Mutating an antibody Fv against the ATP synthase epsilon chain

The surface covered by this antibody was a patchwork of strands and loops, with hydrophobic side chains lying among polar ones and exposed backbone. It belonged to the epsilon chain of ATP synthase from Leptotrichiaceae. All the structures and binding outcomes here were computed, and none was tested at the bench.

The target sequence: MAKSFNIEAITPSGVTFSTTAEFLKLRTVNGDIGIMADHMPLVTELSYGEMIVKQEKGEEVRYYIDGGFMEVNKERVLILGDEIIESSQIDIERAQREKEVEESKLSKLKEEEDIARANKKIQENLMKIKIGSR

The starting Fv: VH: EVQLVESGGGLVQPGRSLRLSCTTSGFTFSKYVMSWFRQAPGKGLEWVGFINLKKFGGTAEYAAFVKGRFTISRDDSRSIAYLQMTSLKPEDTAVYYCSRMINGRFLADYWGQGTLVTVSS VL: DILMTQTPLSLSVTPGQPASISCKSSQSFPEEVGGFNLYWYLQKPGQSPQLLIYEVSKRFSGVPERFSGSGSGTDFTLKIRRVEAEDVGVYYCMQAIFFPPTFGQGTKVEIK

Predicted structure:
Amino acid sequence: MAKSFNIEAITPSGVTFSTTAEFLKLRTVNGDIGIMADHMPLVTELSYGEMIVKQEKGEEVRYYIDGGFMEVNKERVLILGDEIIESSQIDIERAQREKEVEESKLSKLKEEEDIARANKKIQENLMKIKIGSR
Amino acid sequence: EVQLVESGGGLVQPGRSLRLSCTTSGFTFSKYVMSWFRQAPGKGLEWVGFINLKKFGGTAEYAAFVKGRFTISRDDSRSIAYLQMTSLKPEDTAVYYCSRMINGRFLADYWGQGTLVTVSS
Amino acid sequence: DILMTQTPLSLSVTPGQPASISCKSSQSFPEEVGGFNLYWYLQKPGQSPQLLIYEVSKRFSGVPERFSGSGSGTDFTLKIRRVEAEDVGVYYCMQAIFFPPTFGQGTKVEIK
């Protein structure tokens, strides 16, 4: 029952983690997805959000990921992101400050693209706060 | 309006080859995984294979019964997917459907009308 | 390969009455995974399959509210609250979590 698979998560700073897991849950740009051993091969773009990894020895570890790419194949699951932060390492105070900066900008922005960008950053920081506060 | 139209089916003798086409319109073809399914007369549905986006290498995956006999390809400039079938057997007789699939979810949301392939001597 | 077993294989329903179709998988899909690639399709007579339900319980665009999906683990159900004449056809469940994707055998729904 407890079949496992290998996961490697990488940022520009290097390998964030390499482990064996029983399942992985995260967000793609087309919806949430769960990965288990023998999952369908795929390559997909990821959305910002929570990534949950249940390690082979029973511990769930939660991460914030800012998007990126995932490849699932027979050998392993590869996750590429610019920012992958374990929940315990999230700087909640910084996320709150960054959220407040973006909120203050909103009342002054007029272009739809700028408003959308600010709203996205607000949502990203809310997600960090949520994940980090667990 | 999303449209997929299969063509190229017909009667062929065992051991011969046939190329099916899936002509699409009404969506950005290059953003979708393309998949083939089949249904033998009076039987249920069966997955044949899919082809990934070109941006992810355009690689294909196949059902075990294919055994190297079928090849899926795509022409993103013309918005067409292909199923090249070789060494055809009587058990390959079926209506063949193409479908687009949402990448990352294997969700075949829209299907063509199908094209019949009959393999008989 | 994951076996998807549908019951019943055939169902005769009086218009306006409910219908329920079961799909059982040979392997469990734990709740923790979420977002199961478990789908329901309807193939009306002479037509190609059309998507009804994705991710166990989510209705596809344009699908009437009388259709609902549910389930977890190995047991999944499609319900039609009040069957209409246009609901006649063969219903298939499909999983696409584990390679290869597999369908149930189909359930033929007819009107009495």

HC and LC mark the antibody's heavy and light chains, numbered sequentially along each. Every round was compared with the parent, the best design up to that point.

1. HC Phe106→Leu was expected to leave affinity for the target intact. In CDR-H3, the phenylalanine had rested against target Met40 and Leu42, and leucine reached both as well. That suggested a hydrophobic side chain was enough here, with or without a ring. The parent kept its phenylalanine.

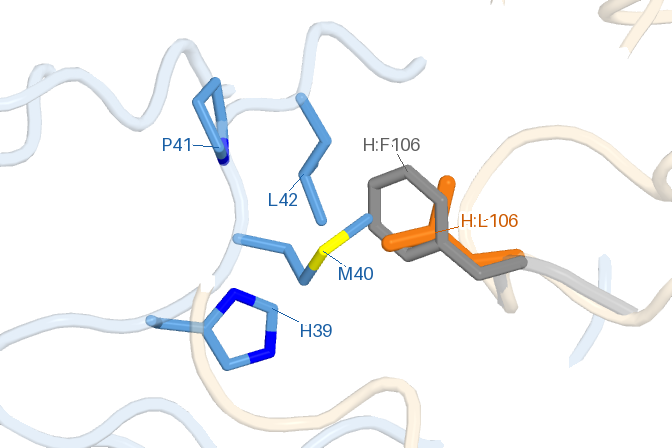
HC Phe106→Leu beside target Met40 and Leu42, with the old side chain gray, the new one orange and target residues blue. These views use one predicted model apiece and draw its polar contacts as dashes; some don't hold up in repeat predictions, and the text doesn't count them.

2. When LC Gly35→Tyr was introduced into CDR-L1, predicted binding weakened. Glycine had made no consistent contact, whereas tyrosine hydrogen-bonded to the backbone of target Asn30 and Gly31 and lay along Gly31, Asp32 and Ile33. But HC Asn103 lost its bond to the target Val43 backbone, and HC Arg105 let go of target Asn30. The ring may have gained its place at CDR-H3's expense, and it was dropped.

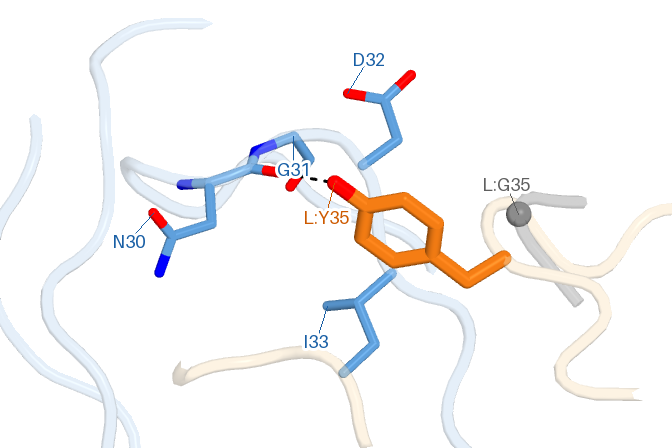
LC Gly35→Tyr with target Asn30, Gly31, Asp32 and Ile33.

3. After HC Phe56→Gly, the modelled affinity was lower. This CDR-H2 ring had covered target Val43, Thr44 and Phe69, while glycine only grazed Val43. Removing the side chain presumably left that largely hydrophobic patch exposed, so phenylalanine stayed.

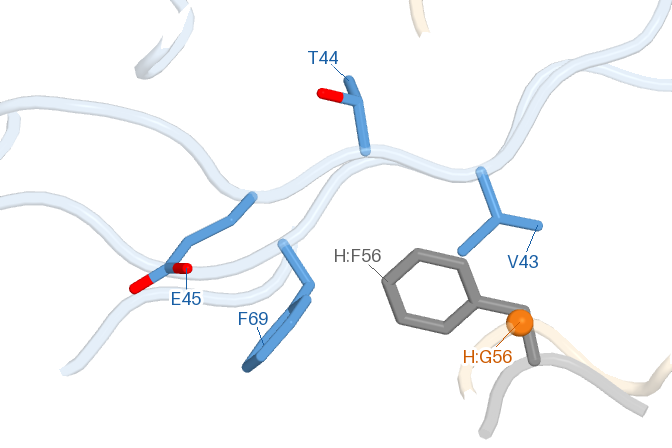
HC Phe56→Gly with target Val43, Thr44, Glu45 and Phe69.

4. With LC Pro30→Leu installed, the Fv was predicted to be a superior binder. Both residues met target Met36 from CDR-L1, and HC Arg105 lost its hold on target Asn30, so the contacts did not explain the gain. Perhaps the longer, more flexible leucine fitted the methionine better. This design became the parent.

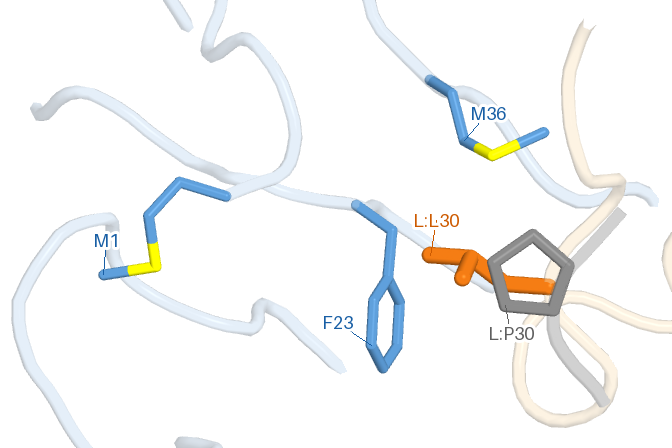
LC Pro30→Leu near target Met1, Phe23 and Met36.

5. HC Arg105→Gln was expected to raise affinity. In the new parent, this CDR-H3 arginine had hydrogen-bonded to the backbone of target Asp32. Glutamine bonded to the backbone of target Asn30 instead, and LC Ile97 gained contact with target Met36. A shorter, neutral donor may have sat more comfortably against this loop. The mutation was carried forward.

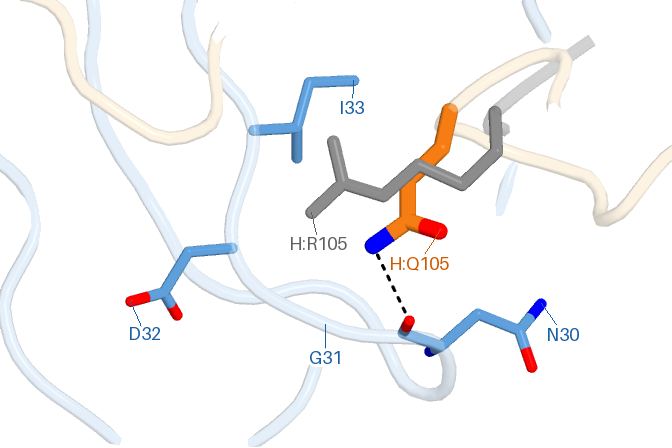
HC Arg105→Gln alongside target Asn30 through Ile33.

6. When HC Asn103→Leu went into the parent, computed binding weakened sharply. The asparagine had tied CDR-H3 to target Asn30 through its own backbone, and to the target Val43 backbone through its side chain. Leucine merely brushed those residues, while HC Ile102 left target Asn30 and LC Ile97 left target Met36. Leucine is similar in size but has no side-chain hydrogen-bonding group, so the amide was probably anchoring the loop. Asparagine was retained.

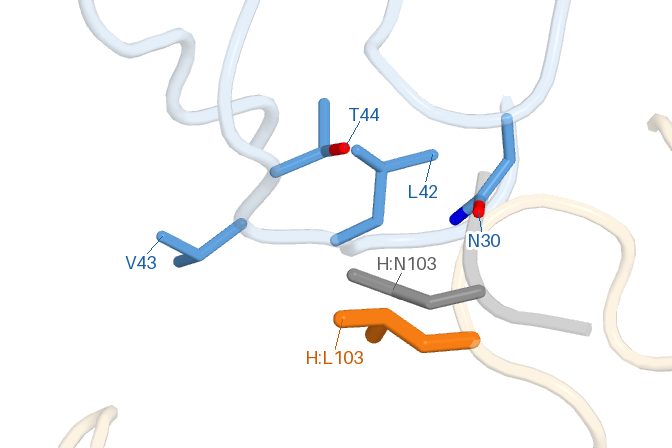
HC Asn103→Leu with target Asn30, Leu42, Val43 and Thr44.

7. After LC Gly34→Glu, predicted affinity was lower. The CDR-L1 glycine had no lasting contact, and glutamate only skimmed target Lys25, forming no salt bridge. Meanwhile, LC Val33 and LC Ile97 both came away from target Met36. The loop may have needed glycine's flexibility to position its neighbors, and the mutation was discarded.

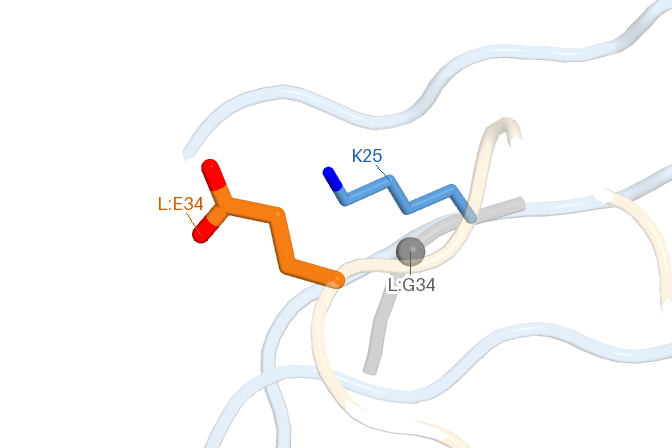
LC Gly34→Glu near target Lys25.

8. With HC Phe50→Val installed, the Fv was predicted to be a far inferior binder. The CDR-H2 phenylalanine had pressed against target Met40, a favorable pairing of aromatic ring and sulfur. With valine, the complex could not be modelled reliably, so there were no new contacts to interpret. The shorter side chain plausibly left a gap beside the methionine. The parent stood.

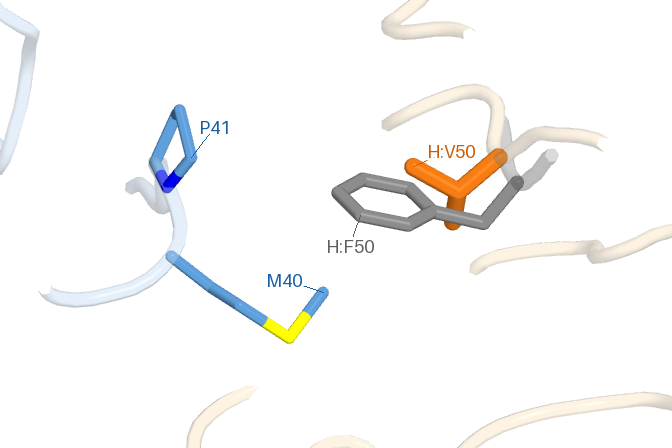
HC Phe50→Val beside target Met40 and Pro41.

9. LC Val33→Ile was expected to leave affinity about where it was. Either side chain lay against target Phe23, Gly34 and Met36, although with isoleucine, LC Ile97 lost touch with Met36. This CDR-L1 site apparently accommodated the extra carbon without benefiting from it, and valine remained.

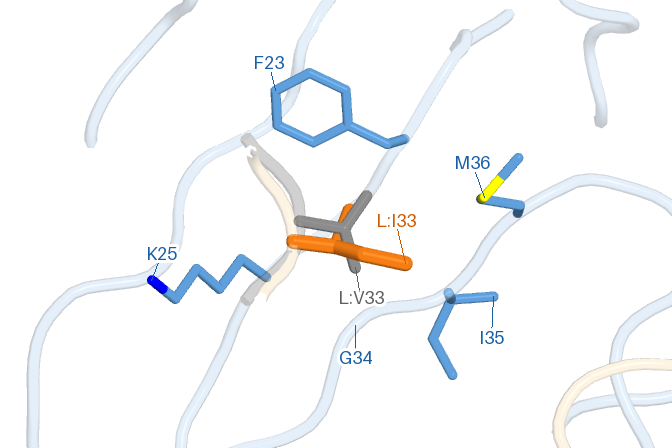
LC Val33→Ile among target Phe23, Lys25, Gly34 and Met36.

10. When LC Glu32→Asp was introduced, modelled binding fell steeply. Glutamate had leaned on target Phe23, which aspartate hardly reached. Next door in CDR-L1, LC Val33 lost target Phe23 and Met36, and LC Ile97 also lost Met36. Since the charge was unchanged, the likely cause was the shorter side chain or its effect on loop shape. Glutamate was kept.

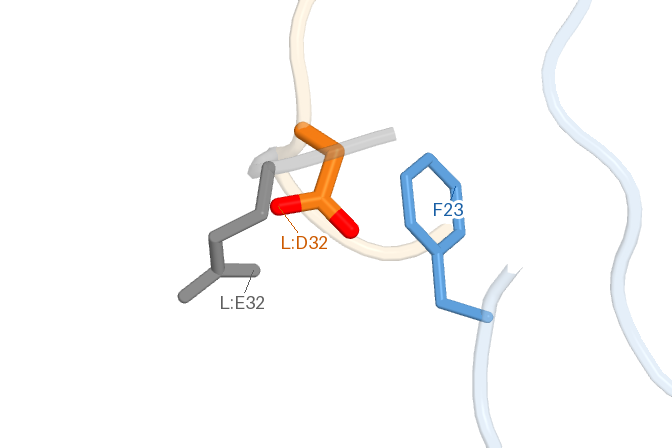
LC Glu32→Asp beside target Phe23.

11. After LC Ile97→Leu, the computed affinity was higher. This CDR-L3 position kept its contact with target Met36 and its backbone-to-backbone hydrogen bond with target Met40, and now reached target His39 too. Moving the branch farther from the backbone seemed to give a better fit at the same size. This became the new parent.

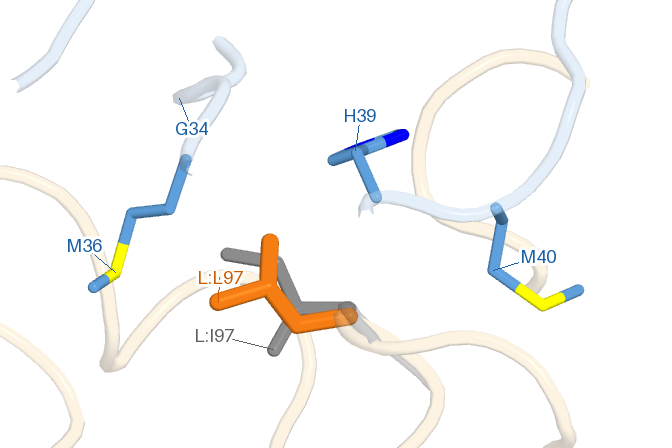
LC Ile97→Leu with target Gly34, Met36, His39 and Met40.

12. With LC Phe36→Tyr installed, the Fv was predicted to be an equivalent binder. Both rings sat against target Lys25, Asp32 and Ile33 from CDR-L1, and tyrosine added a hydrogen bond to Lys25. Such a bond may do little more than replace one to water. The parent was left as it was.

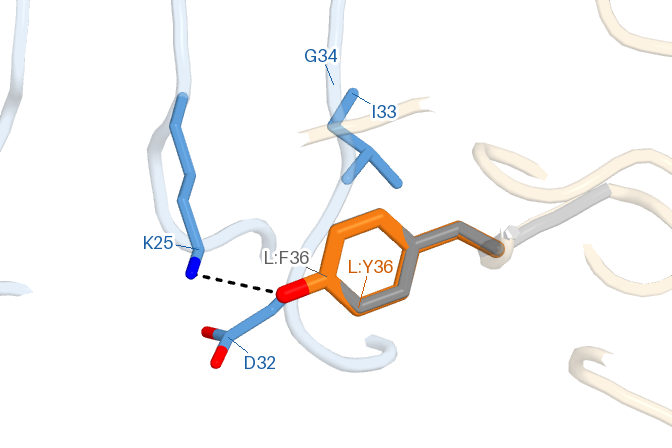
LC Phe36→Tyr with target Lys25, Asp32, Ile33 and Gly34.

13. LC Ala96→Met was expected to lower affinity. Alanine had made only glancing contact with target Met40, and methionine did no better. Elsewhere, LC Val33 lost target Lys25 and LC Leu97 lost target Met36. The added bulk in CDR-L3 probably nudged its neighbors out of place, so alanine stayed.

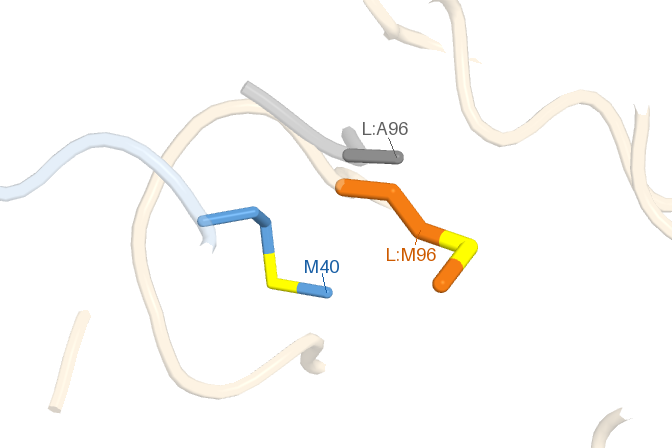
LC Ala96→Met near target Met40.

14. When LC Phe99→Trp was introduced, predicted binding was essentially unchanged. Like phenylalanine, tryptophan covered target Met40 and Pro41 and kept the CDR-L3 backbone bonded to the backbone of target Asp38. The larger ring found no new partner and was not adopted.

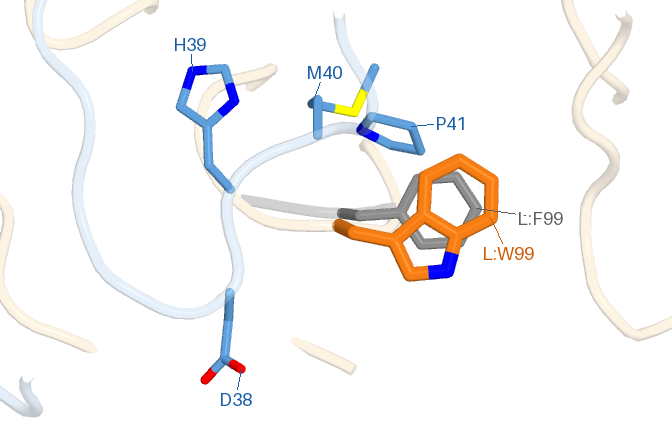
LC Phe99→Trp with target Asp38, His39, Met40 and Pro41.

The best design was therefore the one from round 11, carrying LC Pro30→Leu/HC Arg105→Gln/LC Ile97→Leu. It was predicted to bind far better than the start, with a confidently modelled interface.

Its sequence: VH: EVQLVESGGGLVQPGRSLRLSCTTSGFTFSKYVMSWFRQAPGKGLEWVGFINLKKFGGTAEYAAFVKGRFTISRDDSRSIAYLQMTSLKPEDTAVYYCSRMINGQFLADYWGQGTLVTVSS VL: DILMTQTPLSLSVTPGQPASISCKSSQSFLEEVGGFNLYWYLQKPGQSPQLLIYEVSKRFSGVPERFSGSGSGTDFTLKIRRVEAEDVGVYYCMQALFFPPTFGQGTKVEIK

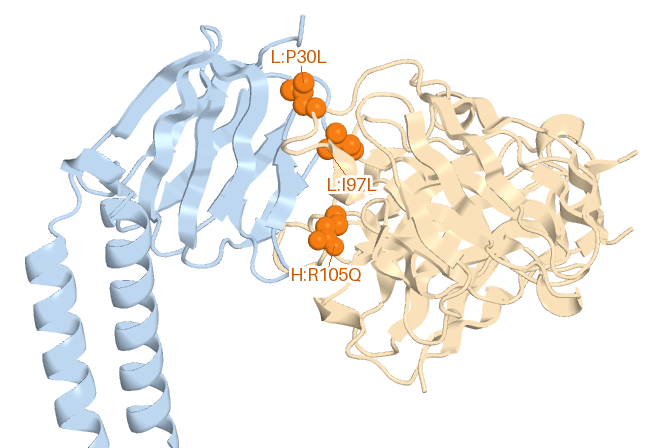
The whole final complex, with the target pale blue, the binder pale orange and side chains differing from the start as orange spheres.

So what did this target want? The predictions favored hydrophobic cover for its Met40 and Met36. Around Met40, that meant phenylalanine at HC 50, phenylalanine or leucine at HC 106, and an aromatic ring at LC 99. Around Met36, it meant leucine at LC 30 and LC 97, with valine or isoleucine at LC 33. They also favored rings at HC 56, over target Val43 and Phe69, and at LC 36, beside target Ile33.

Among polar residues, the predictions favored asparagine at HC 103, bonded to target backbone, glutamine over arginine at HC 105, and the reach of glutamate at LC 32, against target Phe23. They argued against shrinking HC 50, HC 56 or LC 32, making HC 103 hydrophobic, or replacing the small residues at LC 34, LC 35 and LC 96 with larger ones, which cost contacts elsewhere in the interface.